A methionine makes a good place to start reading this site: flexible, nonpolar, and touched by three different side chains of the starting nanobody. It belongs to a DUF937 domain-containing protein from Hyphomicrobiales, the target here, and the sequence shown may be one domain of that protein. Nothing below is measured: every structure and every effect on binding is a computer prediction.

Target sequence: MNELVSRVAENVGIAPDVAEKAIGMMLGFLQREADDGAVAKMIEAIPGASELVAKFNGEGAGSGGLLGGLMASFGGGVMALGQQLMSQGLGMGEITGLAKETMAVAREHAGDEVVDTVIASVPGLSQFV
Starting nanobody: DVQLVESGGGLVQAGGSLGLSCAASGTISDILTMGWYRQAPGKQREMVATSFESGSTVYADSAKGRFTISRDNAKNTVYLQMNSLKPEDTAVYYCNYFTPDSSGDHEEYWGQGTQVTVSS

Co-folded model of the target and the binder:
């Protein structure tokens, strides 16, 4: 279990497998919606993040990969991501905590400029991080 | 300060139905979501249903089609109708209110929990 997953699981108070899936869903969403250059730098800088994206977003995922279909249906921005996370059993408190902790880890590894660019490029995201 | 109070829990046979309600002991303004969580012994707490102030509702996959959330904004009360109950629905059920804060911090209010037991 990588650092990002363990920090989110512990700080939010959710099971590691739930955190892993939720982080993968969120990072995949950012790949689609955020500034391409900034999000690529962010994901490359965070240990294990590329693997999470691949595991839950189609590339390298086994048959029935969860986010293969979810990536196709993310057309509703941050609200659609929130609703997909809720379908997994996460409430607003957990979703908010997940987003804040993930960005905190991202700032530690990729720096504030990269993360600020990612956040600013996604409508509505700054209200949650 | 303000307390949420759940009611309606109890023992019910598999296939049966049960209605939960939750009310606040005081005034809470600007409630974005009212929702229900559950926690079974040895399991992680999970959200099962959420009602937004807009009227939109979201259900966890485990609850879809069997549970219905509703809210009464005049009374700041939220309800959970649970149908076709299964033994795996056995848990302590908690209501949760989530409020945005003008400083960007969100507040949560939790009830004490009500036990739901579904016998086979």
């Amino acid at each position: 279990m990588n650092e990002l997953v363990s920090r989110v699981a512990e700080n939010v108070g959710i099971a590691p497998d739930v955190a892993e899936k939720a982080i993968g869903m969120m990072l995949g969403f950012l790949q689609r919606e955020a500034d391409d250059g900034a999000v690529a730098k962010m994901i490359e800088a965070i240990p294990g993040a590329s693997e999470l994206v691949a595991k839950f977003n189609g590339e390298g995922a086994g048959s029935g990969g969860l986010l293969g279909g979810l990536m196709a249906s993310f057309g509703g921005g941050v609200m659609a991501l929130g609703q997909q996370l809720m379908s997994q059993g996460l409430g607003m408190g957990e979703i908010t905590g997940l987003a804040k902790e993930t960005m905190a880890v991202a700032r530690e590894h990729a720096g504030d400029e990269v993360v600020d660019t990612v956040i600013a490029s996604v409508p509505g995201l700054s209200q949650f991080v | 300060d303000v307390q949420l109070v759940e009611s309606g829990g109890g023992l019910v046979q598999a296939g049966g139905s049960l209605g939960l309600s939750c009310a606040a002991s005081g005034t809470i303004s600007d409630i974005l979501t009212m929702g229900w969580y559950r926690q079974a012994p040895g399991k992680q707490r999970e959200m099962v249903a959420t009602s937004f102030e807009s009227g939109s509702t979201v259900y966890a996959d485990s609850a879809k089609g069997r549970f219905t959330i509703s809210r009464d904004n005049a009374k700041n009360t939220v309800y959970l109708q649970m149908n076709s109950l299964k033994p795996e629905d056995t848990a302590v059920y908690y209501c949760n209110y989530f409020t945005p804060d003008s400083s960007g911090d969100h507040e949560e209010y939790w009830g004490q929990g009500t036990q739901v037991t579904v016998s086979s």

Residues are counted straight along each chain as shown, not by an antibody numbering scheme. The methionine is the target's Met92, which meets the binder's Thr33, Phe52 and Phe98. Nearby, the target offers more nonpolar surface at Met86 and Leu90, and charge at Glu94. Each mutant below is built on the best design so far and compared with it.

The first mutant carries two substitutions, Val58→Phe in CDR2 and Gly104→Asp in CDR3. One adds an aromatic ring, the other a negative charge. What do they do together?

Prediction: computed binding hardly moves, so the starting design stays the best so far. Val58 lies against the target's Gln83 and Met86, and Phe58 meets the same pair. Gly104 only grazes the target's Lys100, while Asp104 finds no lasting partner. The pose also shifts: the binder's Tyr37 gives up its hydrogen bond to the target's Glu94 and its side chain bonds to the backbone of Leu90 instead. Gains and losses may roughly cancel.

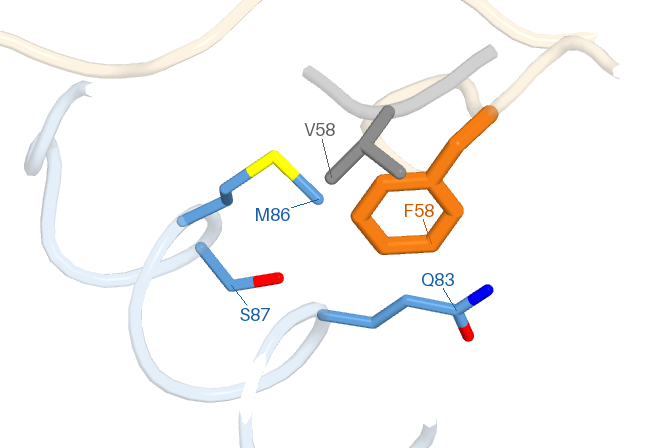
Val58→Phe in close-up, with the old side chain gray, the new one orange, and the target's Gln83, Met86 and Ser87 blue. Throughout, dashed lines are the polar contacts of just the one model drawn; the description keeps to bonds found in a majority of the models.

Now take Leu32→Phe in CDR1 with Pro100→Leu in CDR3. Both new side chains are nonpolar. Does the target have a use for them?

Prediction: this mutant is expected to enhance affinity, and both substitutions are carried forward in the new best design so far. Leu32 has only a glancing contact with the target's Met92, whereas Phe32 sits against Met92 and Phe128. Pro100 touches nothing lasting, and Leu100 reaches Phe128 too. The likely reason is added nonpolar contact around Phe128, though the pair is not separated, so neither change earns the credit alone.

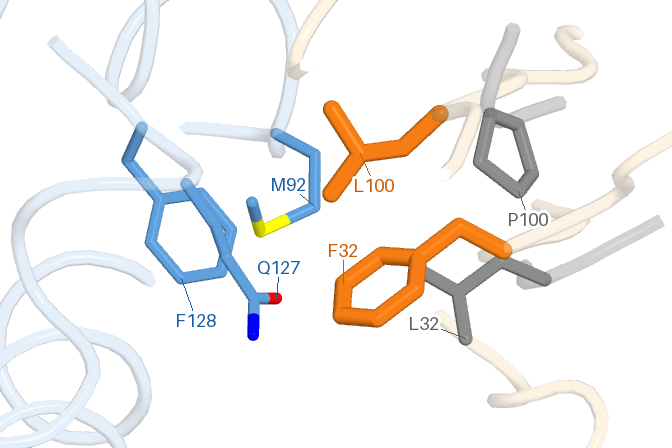
Leu32→Phe and Pro100→Leu, drawn with the target's Met92, Gln127 and Phe128.

Phe52→Leu in CDR2 and His106→Leu in CDR3 put the same plain, nonpolar side chain at two positions. Can leucine stand in for both rings?

Prediction: the mutant is far less likely to bind, by the model, and is set aside. In the best design so far, Phe52 contacts the target's Met79 and Met86, and His106 contacts Thr96 and Lys100. For the mutant the model settles on no reliable placement, so its new contacts cannot be read. Losing two aromatic rings at once may contribute, but which loss matters more is unknown.

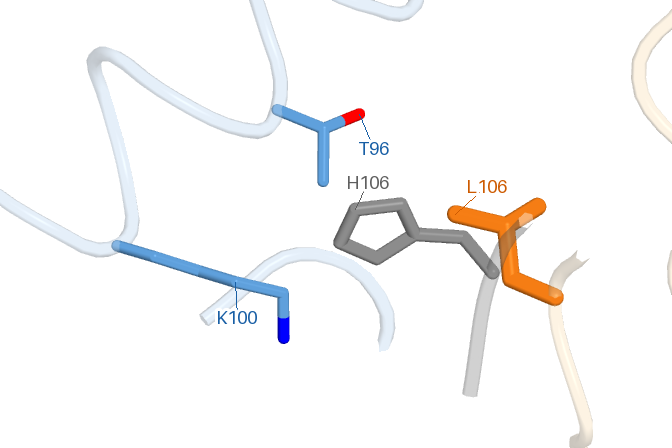
His106→Leu laid onto the earlier design's pose, near the target's Thr96 and Lys100.

What if one aromatic grows while another disappears? The next mutant has Phe32→Trp in CDR1 and Phe52→Ser in CDR2.

Prediction: it is much inferior by the score, and the best design so far is unchanged. Phe32 touches the target's Met92 and Phe128; Phe52 touches Met79 and Met86. Again no dependable pose emerges. Serine, small and polar, probably offers the two methionines too little nonpolar surface, but the tryptophan may share the blame.

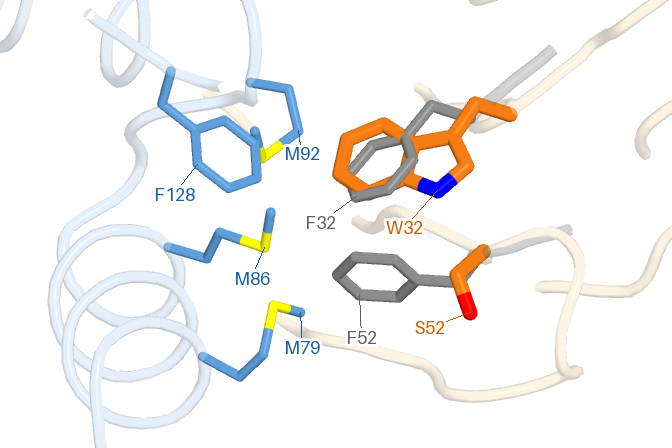
Phe32→Trp and Phe52→Ser laid onto the earlier design's pose, with the target's Met79, Met86, Met92 and Phe128.

Thr33→Leu in CDR1 adds nonpolar bulk, and Asp105→Asn in CDR3 removes a negative charge. Is a greasier residue 33 welcome?

Prediction: computed binding goes down sharply, and neither substitution is kept. Thr33 meets the target's Met92, and Leu33 meets both Met86 and Met92, which looks like a gain. Residue 105 has no lasting target contact in either form. Yet the pose moves, Phe32 comes away from the target's Phe128, and Tyr37 loses Glu94. These changes do not fully explain so large a drop.

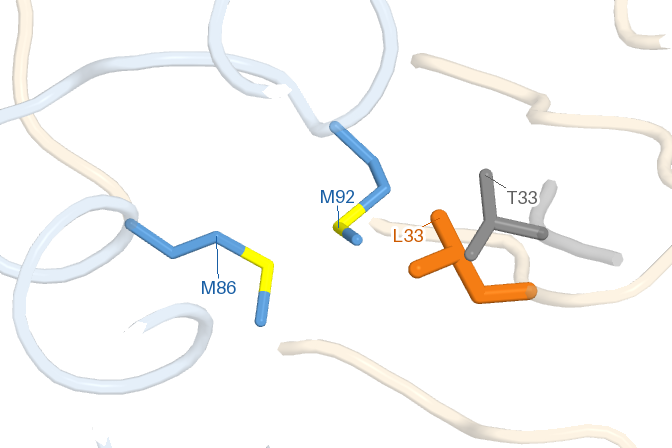
Thr33→Leu beside the target's Met86 and Met92.

Two aromatics are replaced by flexible or branched nonpolar side chains in Phe32→Met, in CDR1, and Phe98→Leu, in CDR3. Is being nonpolar enough?

Prediction: this mutant is expected to reduce affinity by a wide margin, so the best design so far stands. Phe32 lies on the target's Met92 and Phe128, while Phe98 touches Met92, Gly93 and Thr96. The model gives no trustworthy pose for the replacement. Both substitutions remove an aromatic ring, a plausible cause, but they cannot be told apart here.

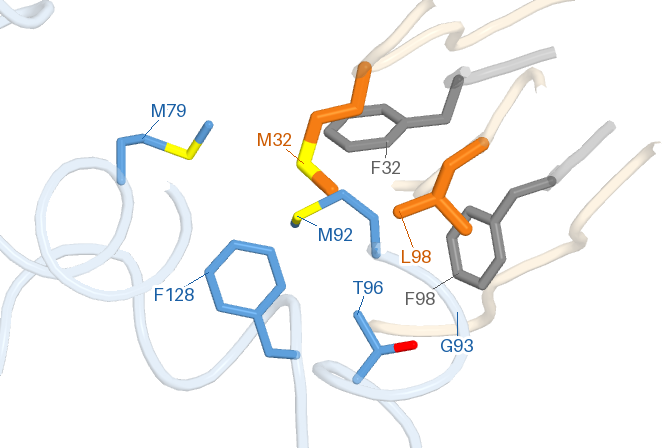
Phe98→Leu and Phe32→Met near the target's Met79, Met92, Gly93, Thr96 and Phe128.

The next two substitutions are both in CDR2: Phe52→Tyr adds a hydroxyl, and Val58→Ile adds a little nonpolar bulk. Does the interface notice?

Prediction: the score is essentially level, and the best design so far remains in place. Tyr52 keeps the target's Met79 but lets go of Met86, while Ile58 holds the same Gln83 and Met86 as Val58. The binder shifts, with Tyr37 moving from Glu94 to Gly89 and Leu90, and Phe32 leaving Met92. Similar size and character at both positions may be why little changes overall.

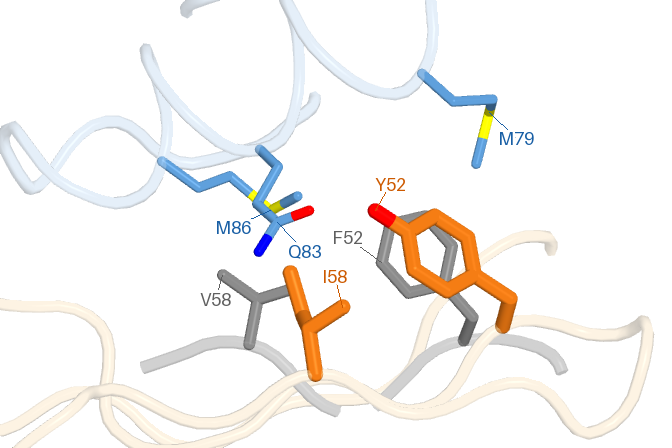
Val58→Ile and Phe52→Tyr, with the target's Met79, Gln83 and Met86.

Proline stiffens a chain and carries no aromatic ring. What follows from Phe32→Pro in CDR1 together with His106→Pro in CDR3?

Prediction: the mutant is much less likely to bind, by the model, and goes no further. Phe32 contacts the target's Met92 and Phe128, and His106 contacts Thr96 and Lys100. No reliable arrangement replaces them. Proline can supply neither the phenyl ring nor the polar ring of histidine, which may be part of the trouble.

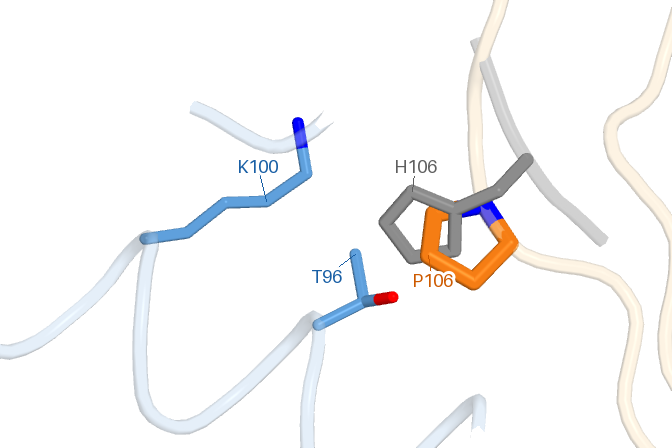
His106→Pro, shown with the target's Thr96 and Lys100.

Phe98→Leu returns in CDR3 with a different partner, Tyr59→Trp in CDR2. Does the new company matter?

Prediction: computed binding falls steeply once more, and the best design so far is kept. Tyr59 only brushes the target's Met86 and Ser87, whereas Phe98 makes fuller contact with Met92, Gly93 and Thr96. The mutant has no dependable pose. Losing the ring at 98 is a reasonable suspect, since this substitution does badly with two different partners, but it is never tried alone.

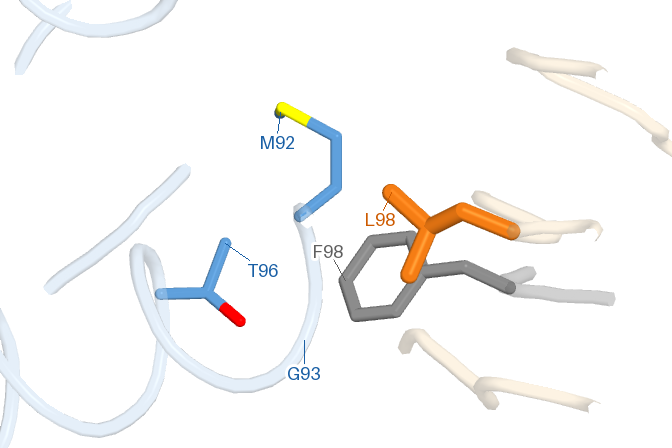
Phe98→Leu near the target's Met92, Gly93 and Thr96.

Thr33→Glu places a negative charge in CDR1, and Phe52→Ile swaps a ring for a branched chain in CDR2. How does the site take them?

Prediction: the mutant is far inferior by the score, leaving the best design so far as it was. Thr33 rests against the target's Met92, and Phe52 against Met79 and Met86. Once more the model cannot place the binder reliably. A charged side chain is a poor match for nonpolar Met92, which may explain some of the loss.

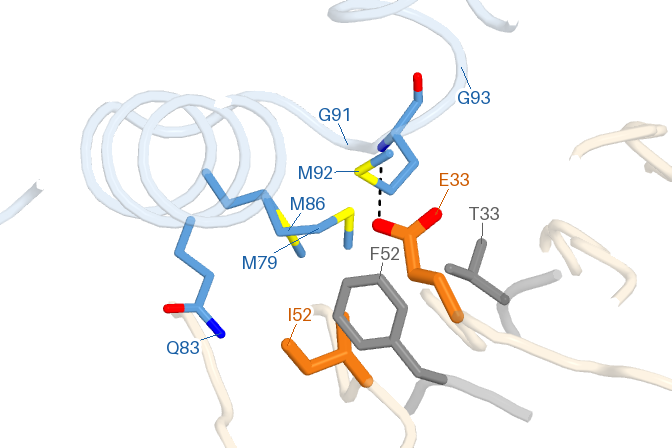
Thr33→Glu and Phe52→Ile, with the target's Met79, Gln83, Met86, Gly91, Met92 and Gly93.

Val58→Phe and Gly104→Asp now reappear, but on a design that already has Phe32 and Leu100. Is the answer the same as before?

Prediction: this time the pair is expected to enhance affinity, and both substitutions join the new best design so far. Phe58 keeps the target's Gln83 but drops Met86. Gly104 merely skims Lys100 and Gln127, while Asp104 settles against Gln127, a sensible match of polar groups. Tyr37 again trades Glu94 for Gly89 and Leu90, and Gln44 loses Ile14. The altered background seems to matter, and the pair's separate contributions remain unknown.

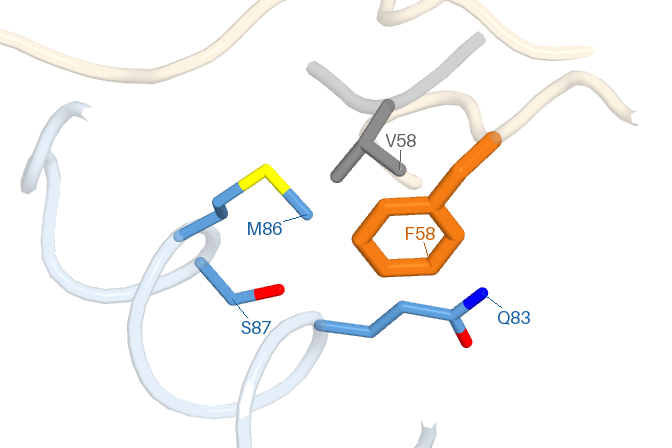
Val58→Phe on the later design, with the target's Gln83, Met86 and Ser87.

Would larger side chains at the same two positions do more? The next mutant has Phe58→Trp in CDR2 and Asp104→Met in CDR3.

Prediction: it is expected to reduce affinity greatly, and neither substitution is adopted. Trp58 leaves the target's Gln83 for Gly89. Met104 keeps Gln127 and adds Met79 and Phe128. Meanwhile the pose shifts, Phe32 loses Phe128, and Tyr37 loses its hydrogen bond to the backbone of Leu90. Extra contacts at 104 evidently do not rescue the design, and the contact list alone does not account for the size of the fall.

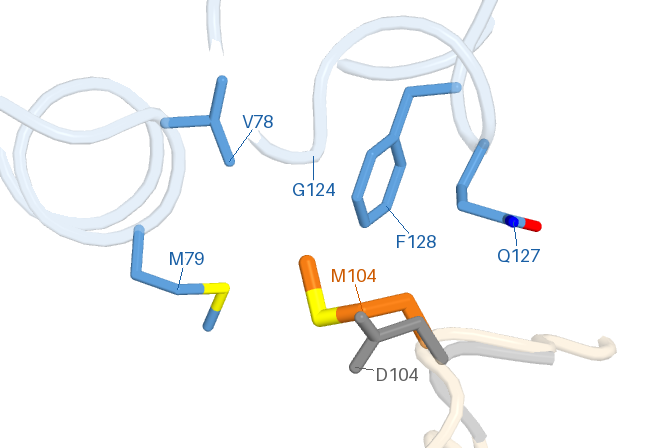
Asp104→Met, with the old binder laid onto the new pose, near the target's Val78, Met79, Gly124, Gln127 and Phe128.

Two reductions in size follow: Phe32→Thr in CDR1 and Thr50→Ser in CDR2. How much does the interface miss?

Prediction: very little, as the score is about even and the best design so far holds its place. Phe32, which now touches only the target's Phe128, gives way to a threonine with no lasting contact. Ser50 keeps just a light touch on Met86. Phe98, however, gains Phe128, which may compensate for the lost ring at 32.

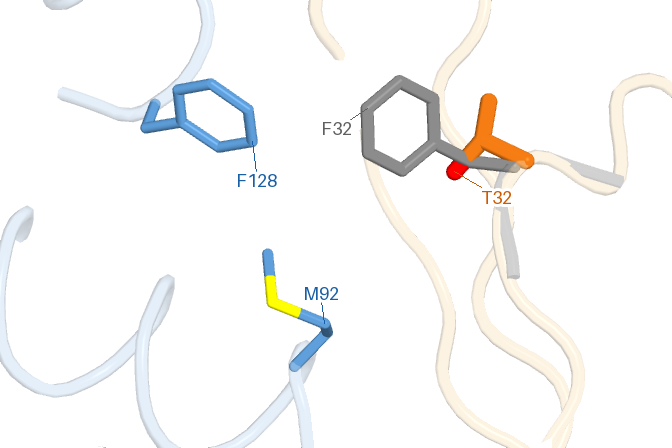
Phe32→Thr near the target's Met92 and Phe128.

Phe52→Ile removes a ring from CDR2, while Asp104→Tyr brings one to CDR3. Is this a fair exchange?

Prediction: roughly so, since computed binding is about unchanged, and the best design so far stays. Ile52 meets the target's Gln83 and Met86, giving up Met79. Tyr104 contacts Met79, Gly124, Gln127 and Phe128. Elsewhere Phe32 loses Phe128, and Tyr37 returns to Glu94. The broad contact of Tyr104 may offset what is lost.

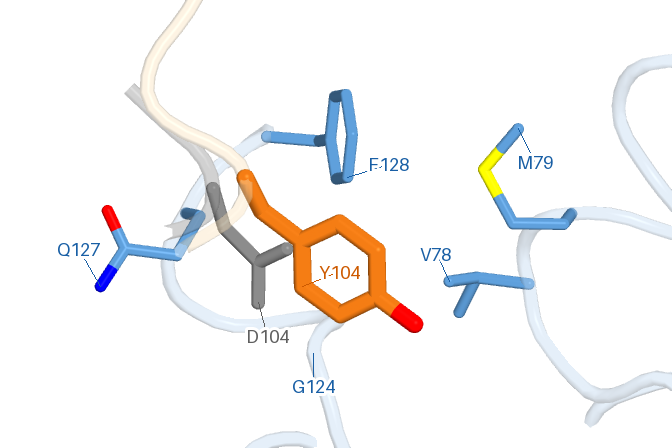
Asp104→Tyr, with the old binder laid onto the new pose, near the target's Val78, Met79, Gly124, Gln127 and Phe128.

Another mutant pairs Phe32→Leu in CDR1, which restores the starting residue there, with Phe58→Tyr, which adds a hydroxyl in CDR2. Do such modest changes count?

Prediction: the mutant is far less likely to bind, by the model, and is not carried forward. Leu32 makes no lasting contact, so the target's Phe128 loses a partner. Tyr58 keeps Gln83 and adds Phe74, while Thr50 comes away from Met86. Threonine at 32 also loses Phe128 without a comparable penalty, so these contacts do not explain the result.

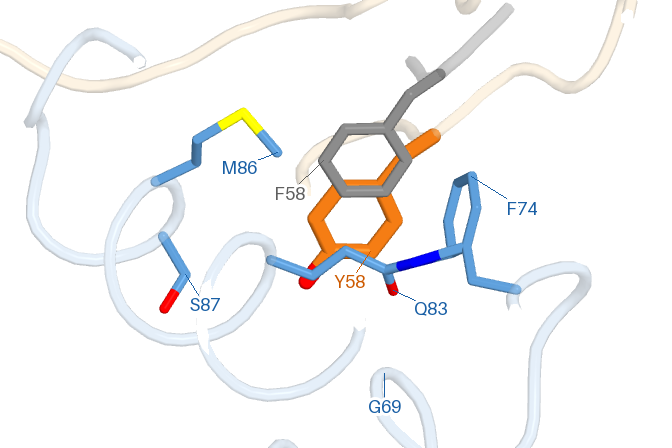
Phe58→Tyr near the target's Gly69, Phe74, Gln83, Met86 and Ser87.

The overall best is therefore the design with Leu32→Phe, Val58→Phe, Pro100→Leu and Gly104→Asp, predicted to be far better than the start, with a confidently modelled interface.

Final design: DVQLVESGGGLVQAGGSLGLSCAASGTISDIFTMGWYRQAPGKQREMVATSFESGSTFYADSAKGRFTISRDNAKNTVYLQMNSLKPEDTAVYYCNYFTLDSSDDHEEYWGQGTQVTVSS

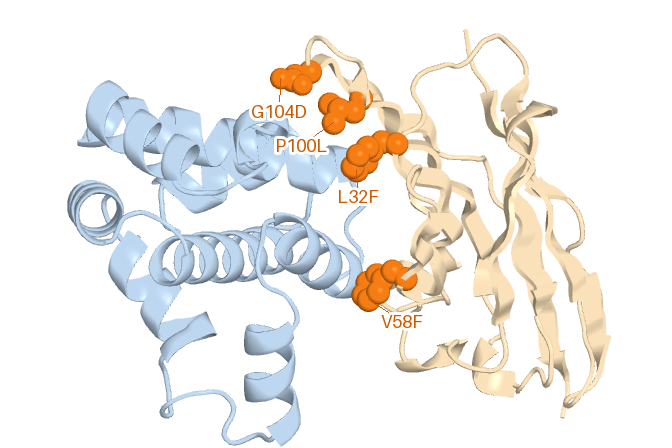
The whole final complex, target pale blue and binder pale orange, with the side chains that differ from the start as orange spheres.

What does this target want from a binder? The predictions favor nonpolar, mostly aromatic side chains over its methionines and Phe128. Phe98 covers Met92, Gly93 and Thr96, and leucine there appears only in mutants that do badly. At 52, phenylalanine serves Met79 and Met86; tyrosine and isoleucine can each hold level in some combinations, while serine and leucine occur only in poor ones. Phe32 and Leu100 arrive together and reach Phe128, but threonine at 32 is tolerated later, so that ring is helpful rather than proven essential.

Polar positions matter as well. The predictions favor keeping Thr33 against Met92, since both leucine and glutamate accompany large losses, and keeping His106 by Thr96 and Lys100, where leucine and proline both come with steep drops. Asp104 suits Gln127, tyrosine there holds level, and methionine appears only in a poor mutant. Phe58 is expected to help alongside Asp104 in the later background, whereas tryptophan and tyrosine at 58 come with steep drops. In the framework, Arg45 pairs its positive charge with Glu94, and the side chains of Tyr37 and Gln44 bond to the target's backbone; none of these three is varied, so they are best left alone. What to avoid, on this evidence, is charge against Met92, proline in the contacting loops, and the assumption that more bulk or more contacts must raise the predicted affinity. Most substitutions are tried in pairs, so these remain leanings, not rules.